# A nanobody against a Vibrio DUF2505 domain-containing protein

The target is a DUF2505 domain-containing protein from Vibrio.

Target sequence: MKRIELVHAYAAPLDEVIRFFSETDLIEEKYSKLGARYTRVRELVETDDGFRTRTEREVPAQVPSVLKAVLGASNQIRQQEQWHWLDDDTISCDLVVEIVGVPVTVQGEMRLIAFDDNQRCENHVTISVSSSLPFVGSTLRDFVAKDIKRLAEAEYEHIQQQVAVSAA

Starting nanobody, numbered sequentially along its chain: EVQLVESGGGLVQAGGSLRLSCVASGITLGDGINAWYRQPPGNERDWVATILGDKIEYADSVKGRFTVSRDNAKNTLYLQMNSLEPEDTATYYCWDGSAKIWGQGTLVTVSS

Here is the predicted structure of the unmutated complex.
């Protein structure tokens, strides 16, 4: 199992940052900027203590040559996010990512925390990657984990840029 | 239509042998990555063997007993299973990485 831990700091209120996970147009634009095609928000539902999303997208495979025969030209990604408020200043997410037909398991958590009277916030991200291909799967697992980290950092940069523009 | 179809499963006595076949249609296996998995009754799917080009890897539990091969003229992946044990009882699945698909599975039962 490969574990990724990230802390993404935003000079913006939590309420502005959460929109990129809870609003259809912002979700679709976000994934389009990260290089995804055919992004669909299949479910966006309010719950008693938060909301749930289910999304699908096609992502070009950016694989090392040793894995090119495994992952092909693109992958179909299915992602489920269950967000729930813990208190007035904290919302958390349980995250599951499916790469269709690829024998890896991707699970994670996000915790978005407001600071300084909601003038800034931090997203604490933990993602675990494991594979059902034991010996060959360590190479596949490590590549998937590296690519997930790269895309999570690009997502952060996109959101950071968008909330800075809106504040102007 | 793209699919993988496994065959060759059945009931066999411990110490016996079986050869499983996986015929691909709608895609070409070529020198890509293919694998065999198995799912014992009531358990999760376990990796058995992988072929990538000329490279082959096996799970420790089957090394020396099982042999994976690929015949590109017949577009078929094989699993030769020798010295079978009751613990080898499972549904066996083939997998193609390029198309990212599984076959339907073929049941192997090894009696003591």
């Amino acid at each position: 199992m490969k574990r990724i831990e990230l802390v993404h700091a935003y000079a913006a209120p939590l309420d502005e940052v959460i929109r990129f996970f809870s609003e259809t147009d912002l979700i679709e634009e976000k994934y389009s900027k990260l290089g995804a095609r055919y992004t669909r928000v299949r479910e966006l539902v309010e719950t008693d203590d938060g909301f749930r999303t289910r999304t699908e997208r096609e992502v070009p495979a950016q694989v090392p040559s040793v894995l090119k025969a495994v992952l092909g030209a693109s992958n179909q990604i299915r992602q489920q996010e269950q967000w729930h408020w813990l208190d007035d200043d904290t919302i958390s997410c349980d995250l599951v990512v499916e790469i269709v037909g690829v024998p890896v398991t991707v699970q994670g958590e996000m915790r978005l925390i407001a600071f300084d009277d909601n003038q800034r916030c931090e997203n604490h991200v933990t993602i675990s990657v494991s594979s059902s291909l034991p010996f060959v799967g360590s190479t596949l697992r490590d590549f998937v984990a590296k690519d997930i980290k790269r895309l999570a950092e690009a997502e952060y940069e996109h959101i950071q840029q968008q909330v800075a523009v809106s504040a102007a | 239509e793209v699919q993988l179809v496994e065959s060759g499963g059945g009931l066999v006595q411990a110490g016996g042998s079986l050869r499983l076949s996986c015929v691909a249609s709608g895609i070409t296996l070529g020198d890509g990555i293919n694998a065999w998995y198995r799912q014992p009754p009531g358990n999760e799917r376990d990796w058995v063997a992988t072929i990538l080009g000329d490279k082959i890897e096996y799970a420790d539990s089957v090394k020396g007993r099982f042999t994976v091969s690929r015949d590109n003229a017949k577009n078929t992946l094989y699993l030769q299973m020798n010295s079978l044990e009751p613990e080898d009882t499972a549904t066996y699945y083939c997998w193609d990485g390029s198309a990212k698909i599984w076959g339907q599975g073929t049941l192997v039962t090894v009696s003591s």

All structures and binding effects here, however believable, are computed rather than measured.

## The binder's CDR2 and CDR3

Problem: How does the starting nanobody, the first parent, fare with methionine in place of Glu57 in CDR2?

Solution: The mutation is predicted to be harmful. Glu57 rests against the target's Phe135, whereas the mutant has no reliable bound structure. Methionine might seem a natural partner for an aromatic ring, so this contact does not explain the loss.

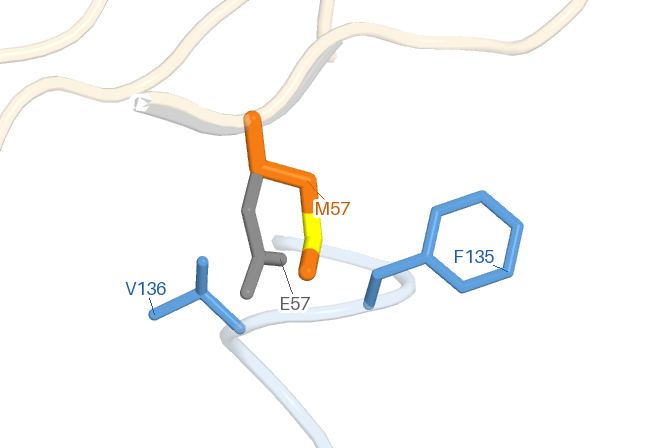
Methionine in place of Glu57, overlaid on the parent's pose near Phe135 and Val136, with the old side chain gray, the new one orange and target residues blue. These views use one predicted model apiece and draw its polar contacts as dashes; the description keeps to bonds found in a majority of the models.

Problem: What follows from proline in place of Gly97 in CDR3?

Solution: This mutant ranks worse. Gly97 only grazes the target's Ala69 and Val70, and with proline the binding mode becomes uncertain. The rigid ring may forbid a backbone shape that glycine allows.

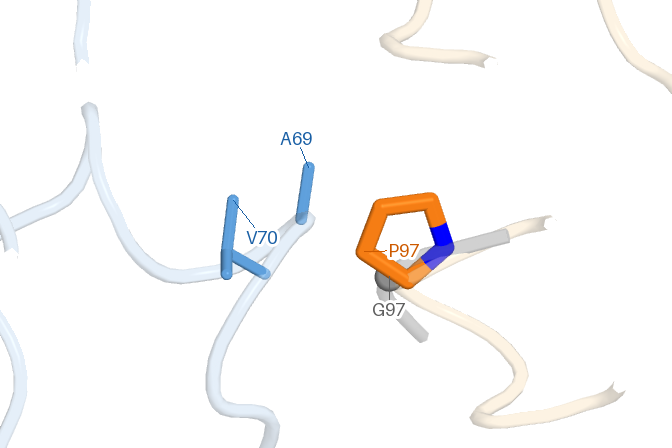
Proline in place of Gly97, beside the target's Ala69 and Val70.

Problem: What does tyrosine in place of Lys100, also in CDR3, do?

Solution: It is predicted to impair binding. Lys100 hydrogen-bonds to the backbone of the target's Leu71 and Ser74 and lies against Gly101 and Val102. The mutant cannot be placed with confidence, perhaps because a stiff, neutral ring substitutes poorly for a flexible cation.

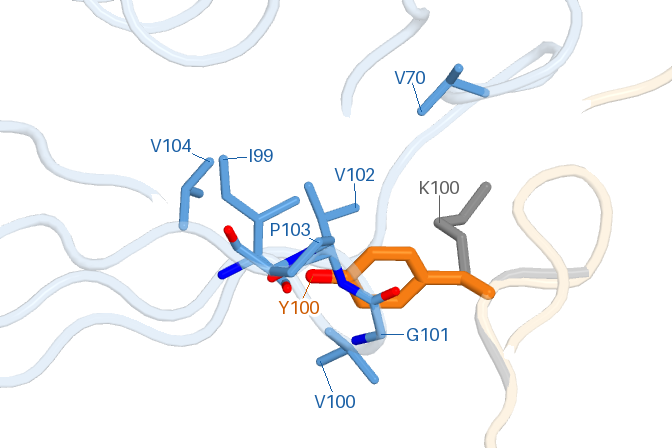
Tyrosine in place of Lys100, overlaid on the parent's pose near the target's Val70, Gly101 and Val102.

Problem: How does arginine in place of Lys100 compare?

Solution: The predicted effect is strongly positive, and this mutant becomes the parent. Arginine gives up lysine's backbone hydrogen bonds but lies against the target's Val70 and Leu71 as well as Gly101 and Val102. Its longer reach and flat, charged tip may fit better between these two loops.

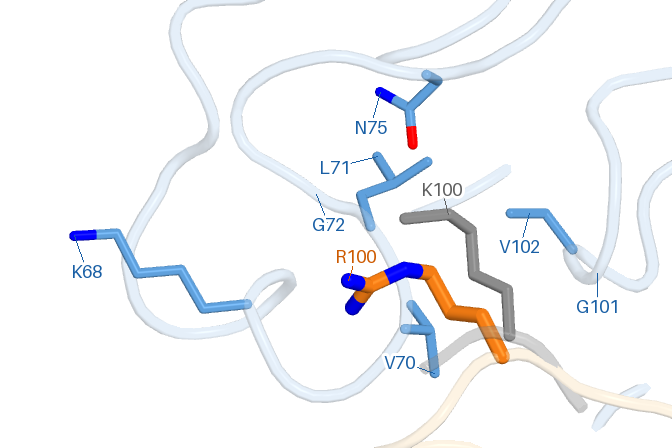
Arginine in place of Lys100, among the target's Val70, Leu71, Gly101 and Val102.

Problem: With Arg100 installed, what comes of valine in place of Lys55 in CDR2?

Solution: The mutant ranks far worse. Lys55 leans on the target's Phe135, and valine leaves no dependable model of the complex. A short, branched side chain may be unable to meet the ring as lysine's long one does.

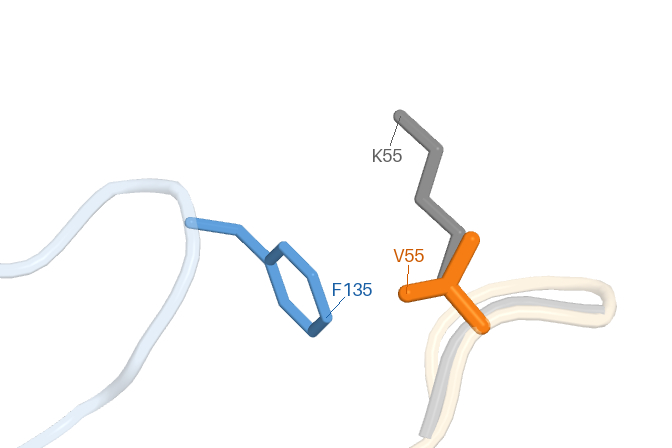
Valine in place of Lys55, overlaid on the parent's pose beside the target's Phe135.

Problem: What is the effect of histidine in place of Arg100?

Solution: It is predicted to be highly deleterious. Arginine spans the target's Val70, Leu71, Gly101 and Val102, while the histidine mutant finds no convincing pose. Shorter and mostly uncharged, histidine probably cannot fill the same role.

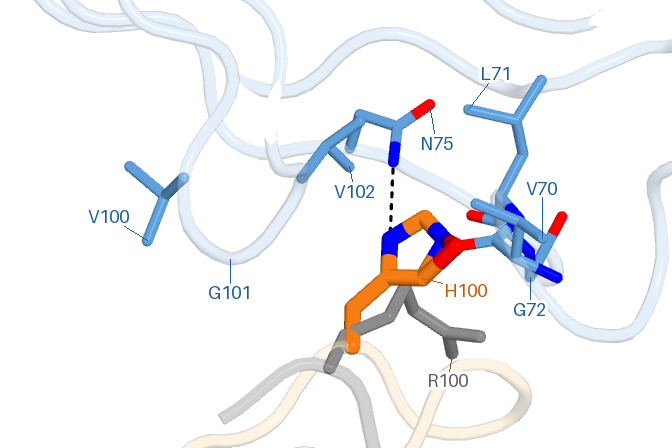
Histidine in place of Arg100, near the target's Val70, Leu71, Gly101 and Val102.

## Binder positions 50 and 100

Problem: What happens with valine in place of Thr50 in CDR2?

Solution: The mutation is predicted to be helpful and is carried forward. Valine keeps threonine's contacts with the target's Pro134 and Phe135 and adds Leu133. The binder's framework Trp47 also gains hydrogen bonds to the target's Ser132. Trading a hydroxyl for a methyl at nearly constant size likely suits this nonpolar loop.

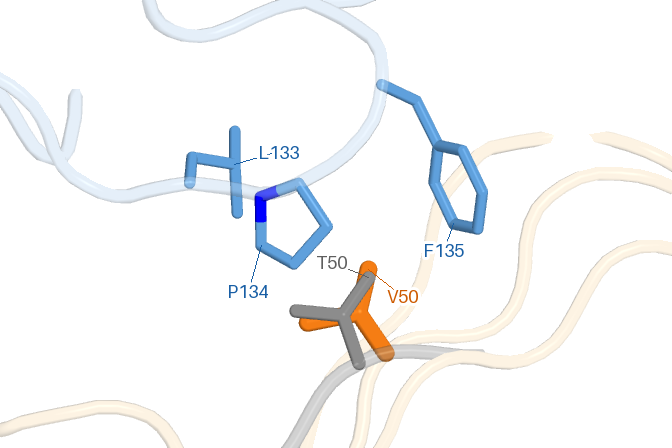
Valine in place of Thr50, beside the target's Leu133, Pro134 and Phe135.

Problem: In this parent, how does lysine in place of Arg100 fare?

Solution: It ranks worse. Lysine touches the same four target residues as arginine and adds hydrogen bonds to Asn75 and the Ser74 backbone. The contacts alone therefore do not explain arginine's advantage, and extra hydrogen bonds need not make a better design.

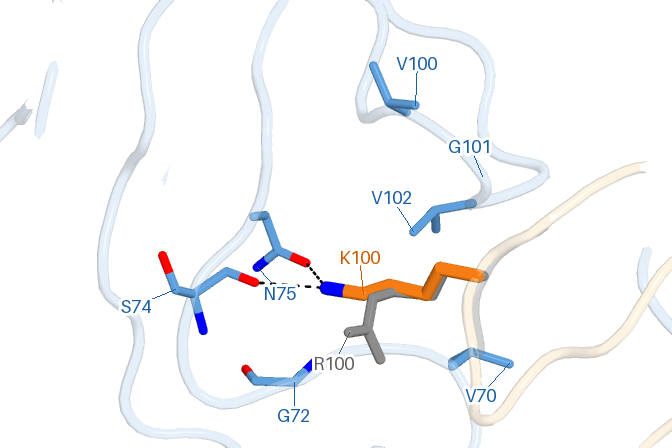
Lysine in place of Arg100, near the target's Val70, Ser74, Asn75 and Val102.

Problem: What about lysine in place of Val50?

Solution: The predicted effect is sharply negative. Val50 nestles against the target's Leu133, Pro134 and Phe135, but the mutant has no trustworthy bound arrangement. A long, charged side chain is probably hard to bury there.

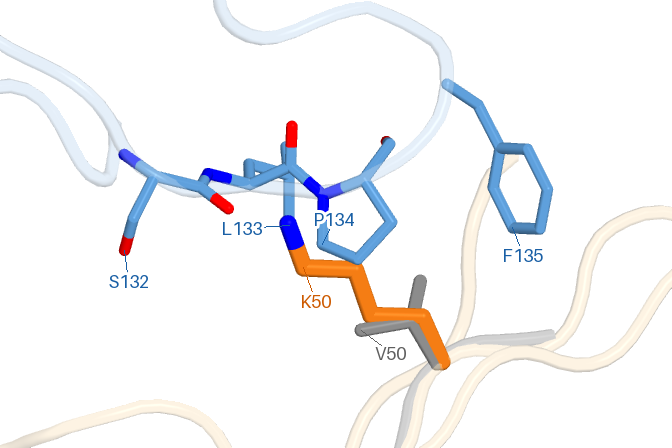
Lysine in place of Val50, overlaid on the parent's pose near the target's Leu133, Pro134 and Phe135.

## Binder positions 52 and 100

Problem: What does aspartate in place of Leu52 in CDR2 change?

Solution: It is predicted to be about neutral, and the parent keeps leucine. Both side chains touch the target's Phe135. Tolerance of a charge suggests that this position is partly exposed and that leucine's nonpolar character contributes little.

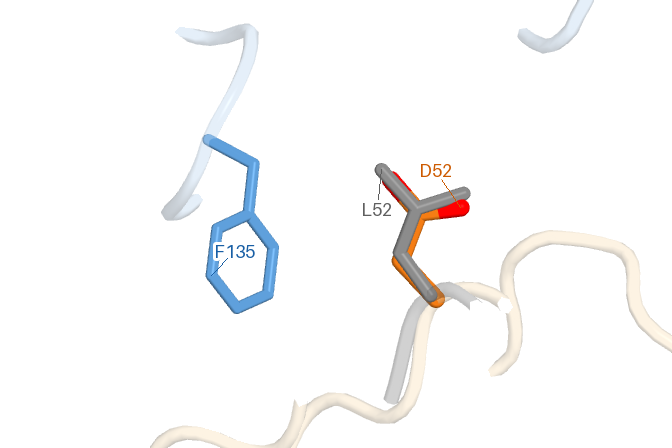
Aspartate in place of Leu52, beside the target's Phe135.

Problem: How does tyrosine in place of Leu52 perform?

Solution: It is predicted to improve binding, and this mutant is the new parent. Tyrosine retains the contact with the target's Phe135 and also reaches Ala69. The larger ring may help by bridging two target loops, which neither leucine nor aspartate does.

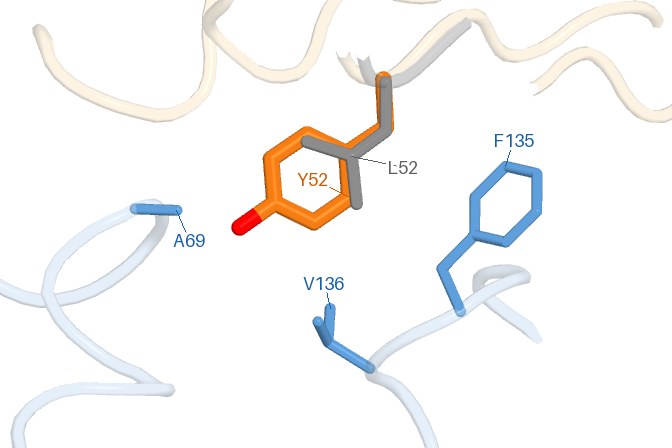
Tyrosine in place of Leu52, with the target's Ala69, Phe135 and Val136.

Problem: What results from aspartate in place of Arg100?

Solution: The mutation is predicted to be very harmful. Where arginine lies across the target's Val70, Leu71, Gly101 and Val102, aspartate yields no credible complex. It is short, and its negative charge would likely be unwelcome near backbone carbonyls.

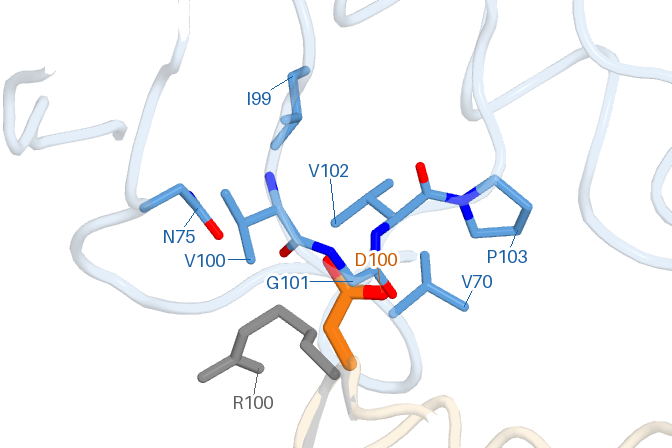
Aspartate in place of Arg100, overlaid on the parent's pose near the target's Val70, Gly101 and Val102.

Problem: With Tyr52 present, what is the outcome of lysine in place of Arg100?

Solution: Again, lysine ranks worse. It matches arginine's four contacts and hydrogen-bonds to the target's Asn75 and Ser74 backbone, as before. Arginine's lead across three backgrounds suggests that positive charge is only part of what matters.

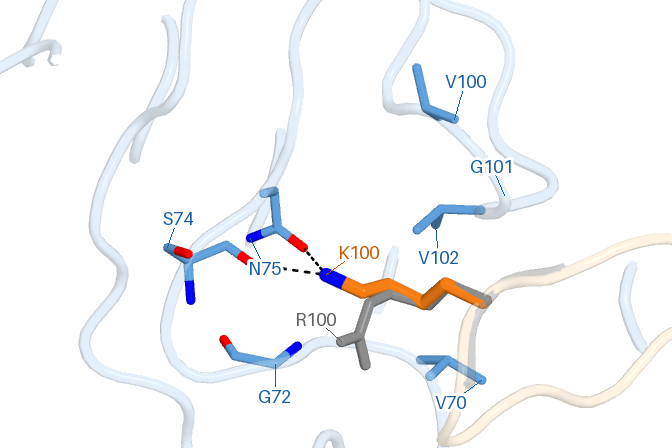
Lysine in place of Arg100, with the target's Val70, Ser74, Asn75 and Val102.

## The CDR2 edge at positions 55 and 57

Problem: How does the design respond to tyrosine in place of Lys55?

Solution: This is predicted to impair binding severely. Tyrosine touches the target's Phe135 just as lysine does, and the binder's Asp46 gains a hydrogen bond to the target's Ser132, so the contacts offer no explanation. Since valine also fares badly, lysine's charge or flexibility may matter.

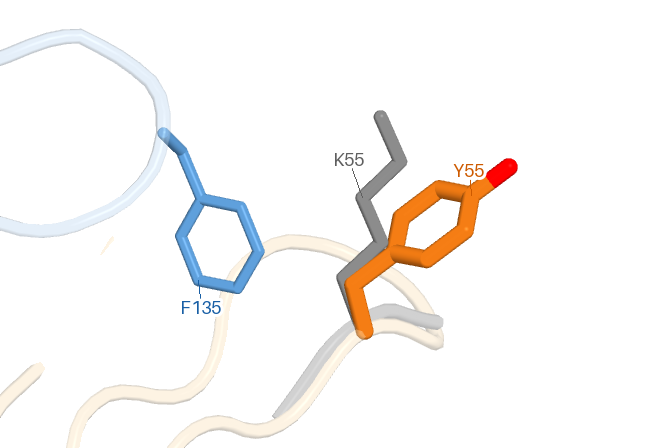
Tyrosine in place of Lys55, beside the target's Phe135.

Problem: What does tyrosine in place of Glu57 bring?

Solution: The mutant ranks far worse. Tyrosine preserves glutamate's contacts with the target's Pro134 and Phe135, and the binder's Asp46 gains a hydrogen bond to the target's Ser132. However, the binder's Val50 loses touch with Leu133 and Phe135. The ring may disturb this neighboring fit, though methionine's poor showing suggests that losing the carboxylate could also matter.

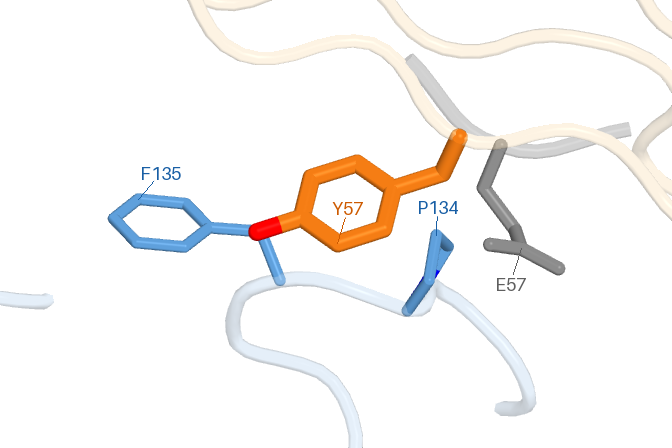
Tyrosine in place of Glu57, beside the target's Pro134 and Phe135.

## The whole interface

The best design carries Val50, Tyr52 and Arg100. It ranks far better than the starting nanobody, and its interface is predicted with confidence.

Final sequence: EVQLVESGGGLVQAGGSLRLSCVASGITLGDGINAWYRQPPGNERDWVAVIYGDKIEYADSVKGRFTVSRDNAKNTLYLQMNSLEPEDTATYYCWDGSARIWGQGTLVTVSS

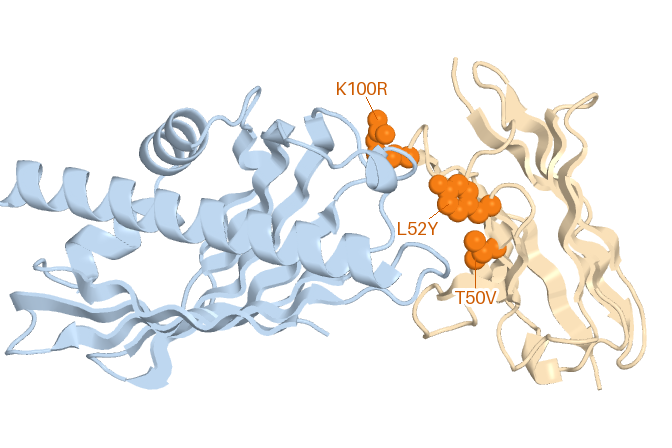
The final complex, with the target pale blue, the binder pale orange and side chains that differ from the start as orange spheres.

The target offers three largely nonpolar loops, around Val70, Val102 and Pro134. The predictions favor arginine at binder position 100, spanning the first two. Against the third they favor small, nonpolar valine at 50, with tyrosine at 52 linking the target's Phe135 to Ala69.

Other binder contacts are never mutated, so their preferences remain untested. Trp95 touches all three loops and hydrogen-bonds to the target's Gly101 backbone. Trp47 engages Ser132 and Pro134, Tyr37 meets Pro103, Ile33 touches Ala69 and Leu133, and Ser98 forms a backbone hydrogen bond with Ala69.

The predictions also favor keeping the binder's Gly97 and its charged Lys55 and Glu57, even though the latter two border a phenylalanine. They argue against proline at 97, lysine at 50, the uncharged replacements tried at 55 and 57, and exchanging Arg100 for lysine, a ring or an acid.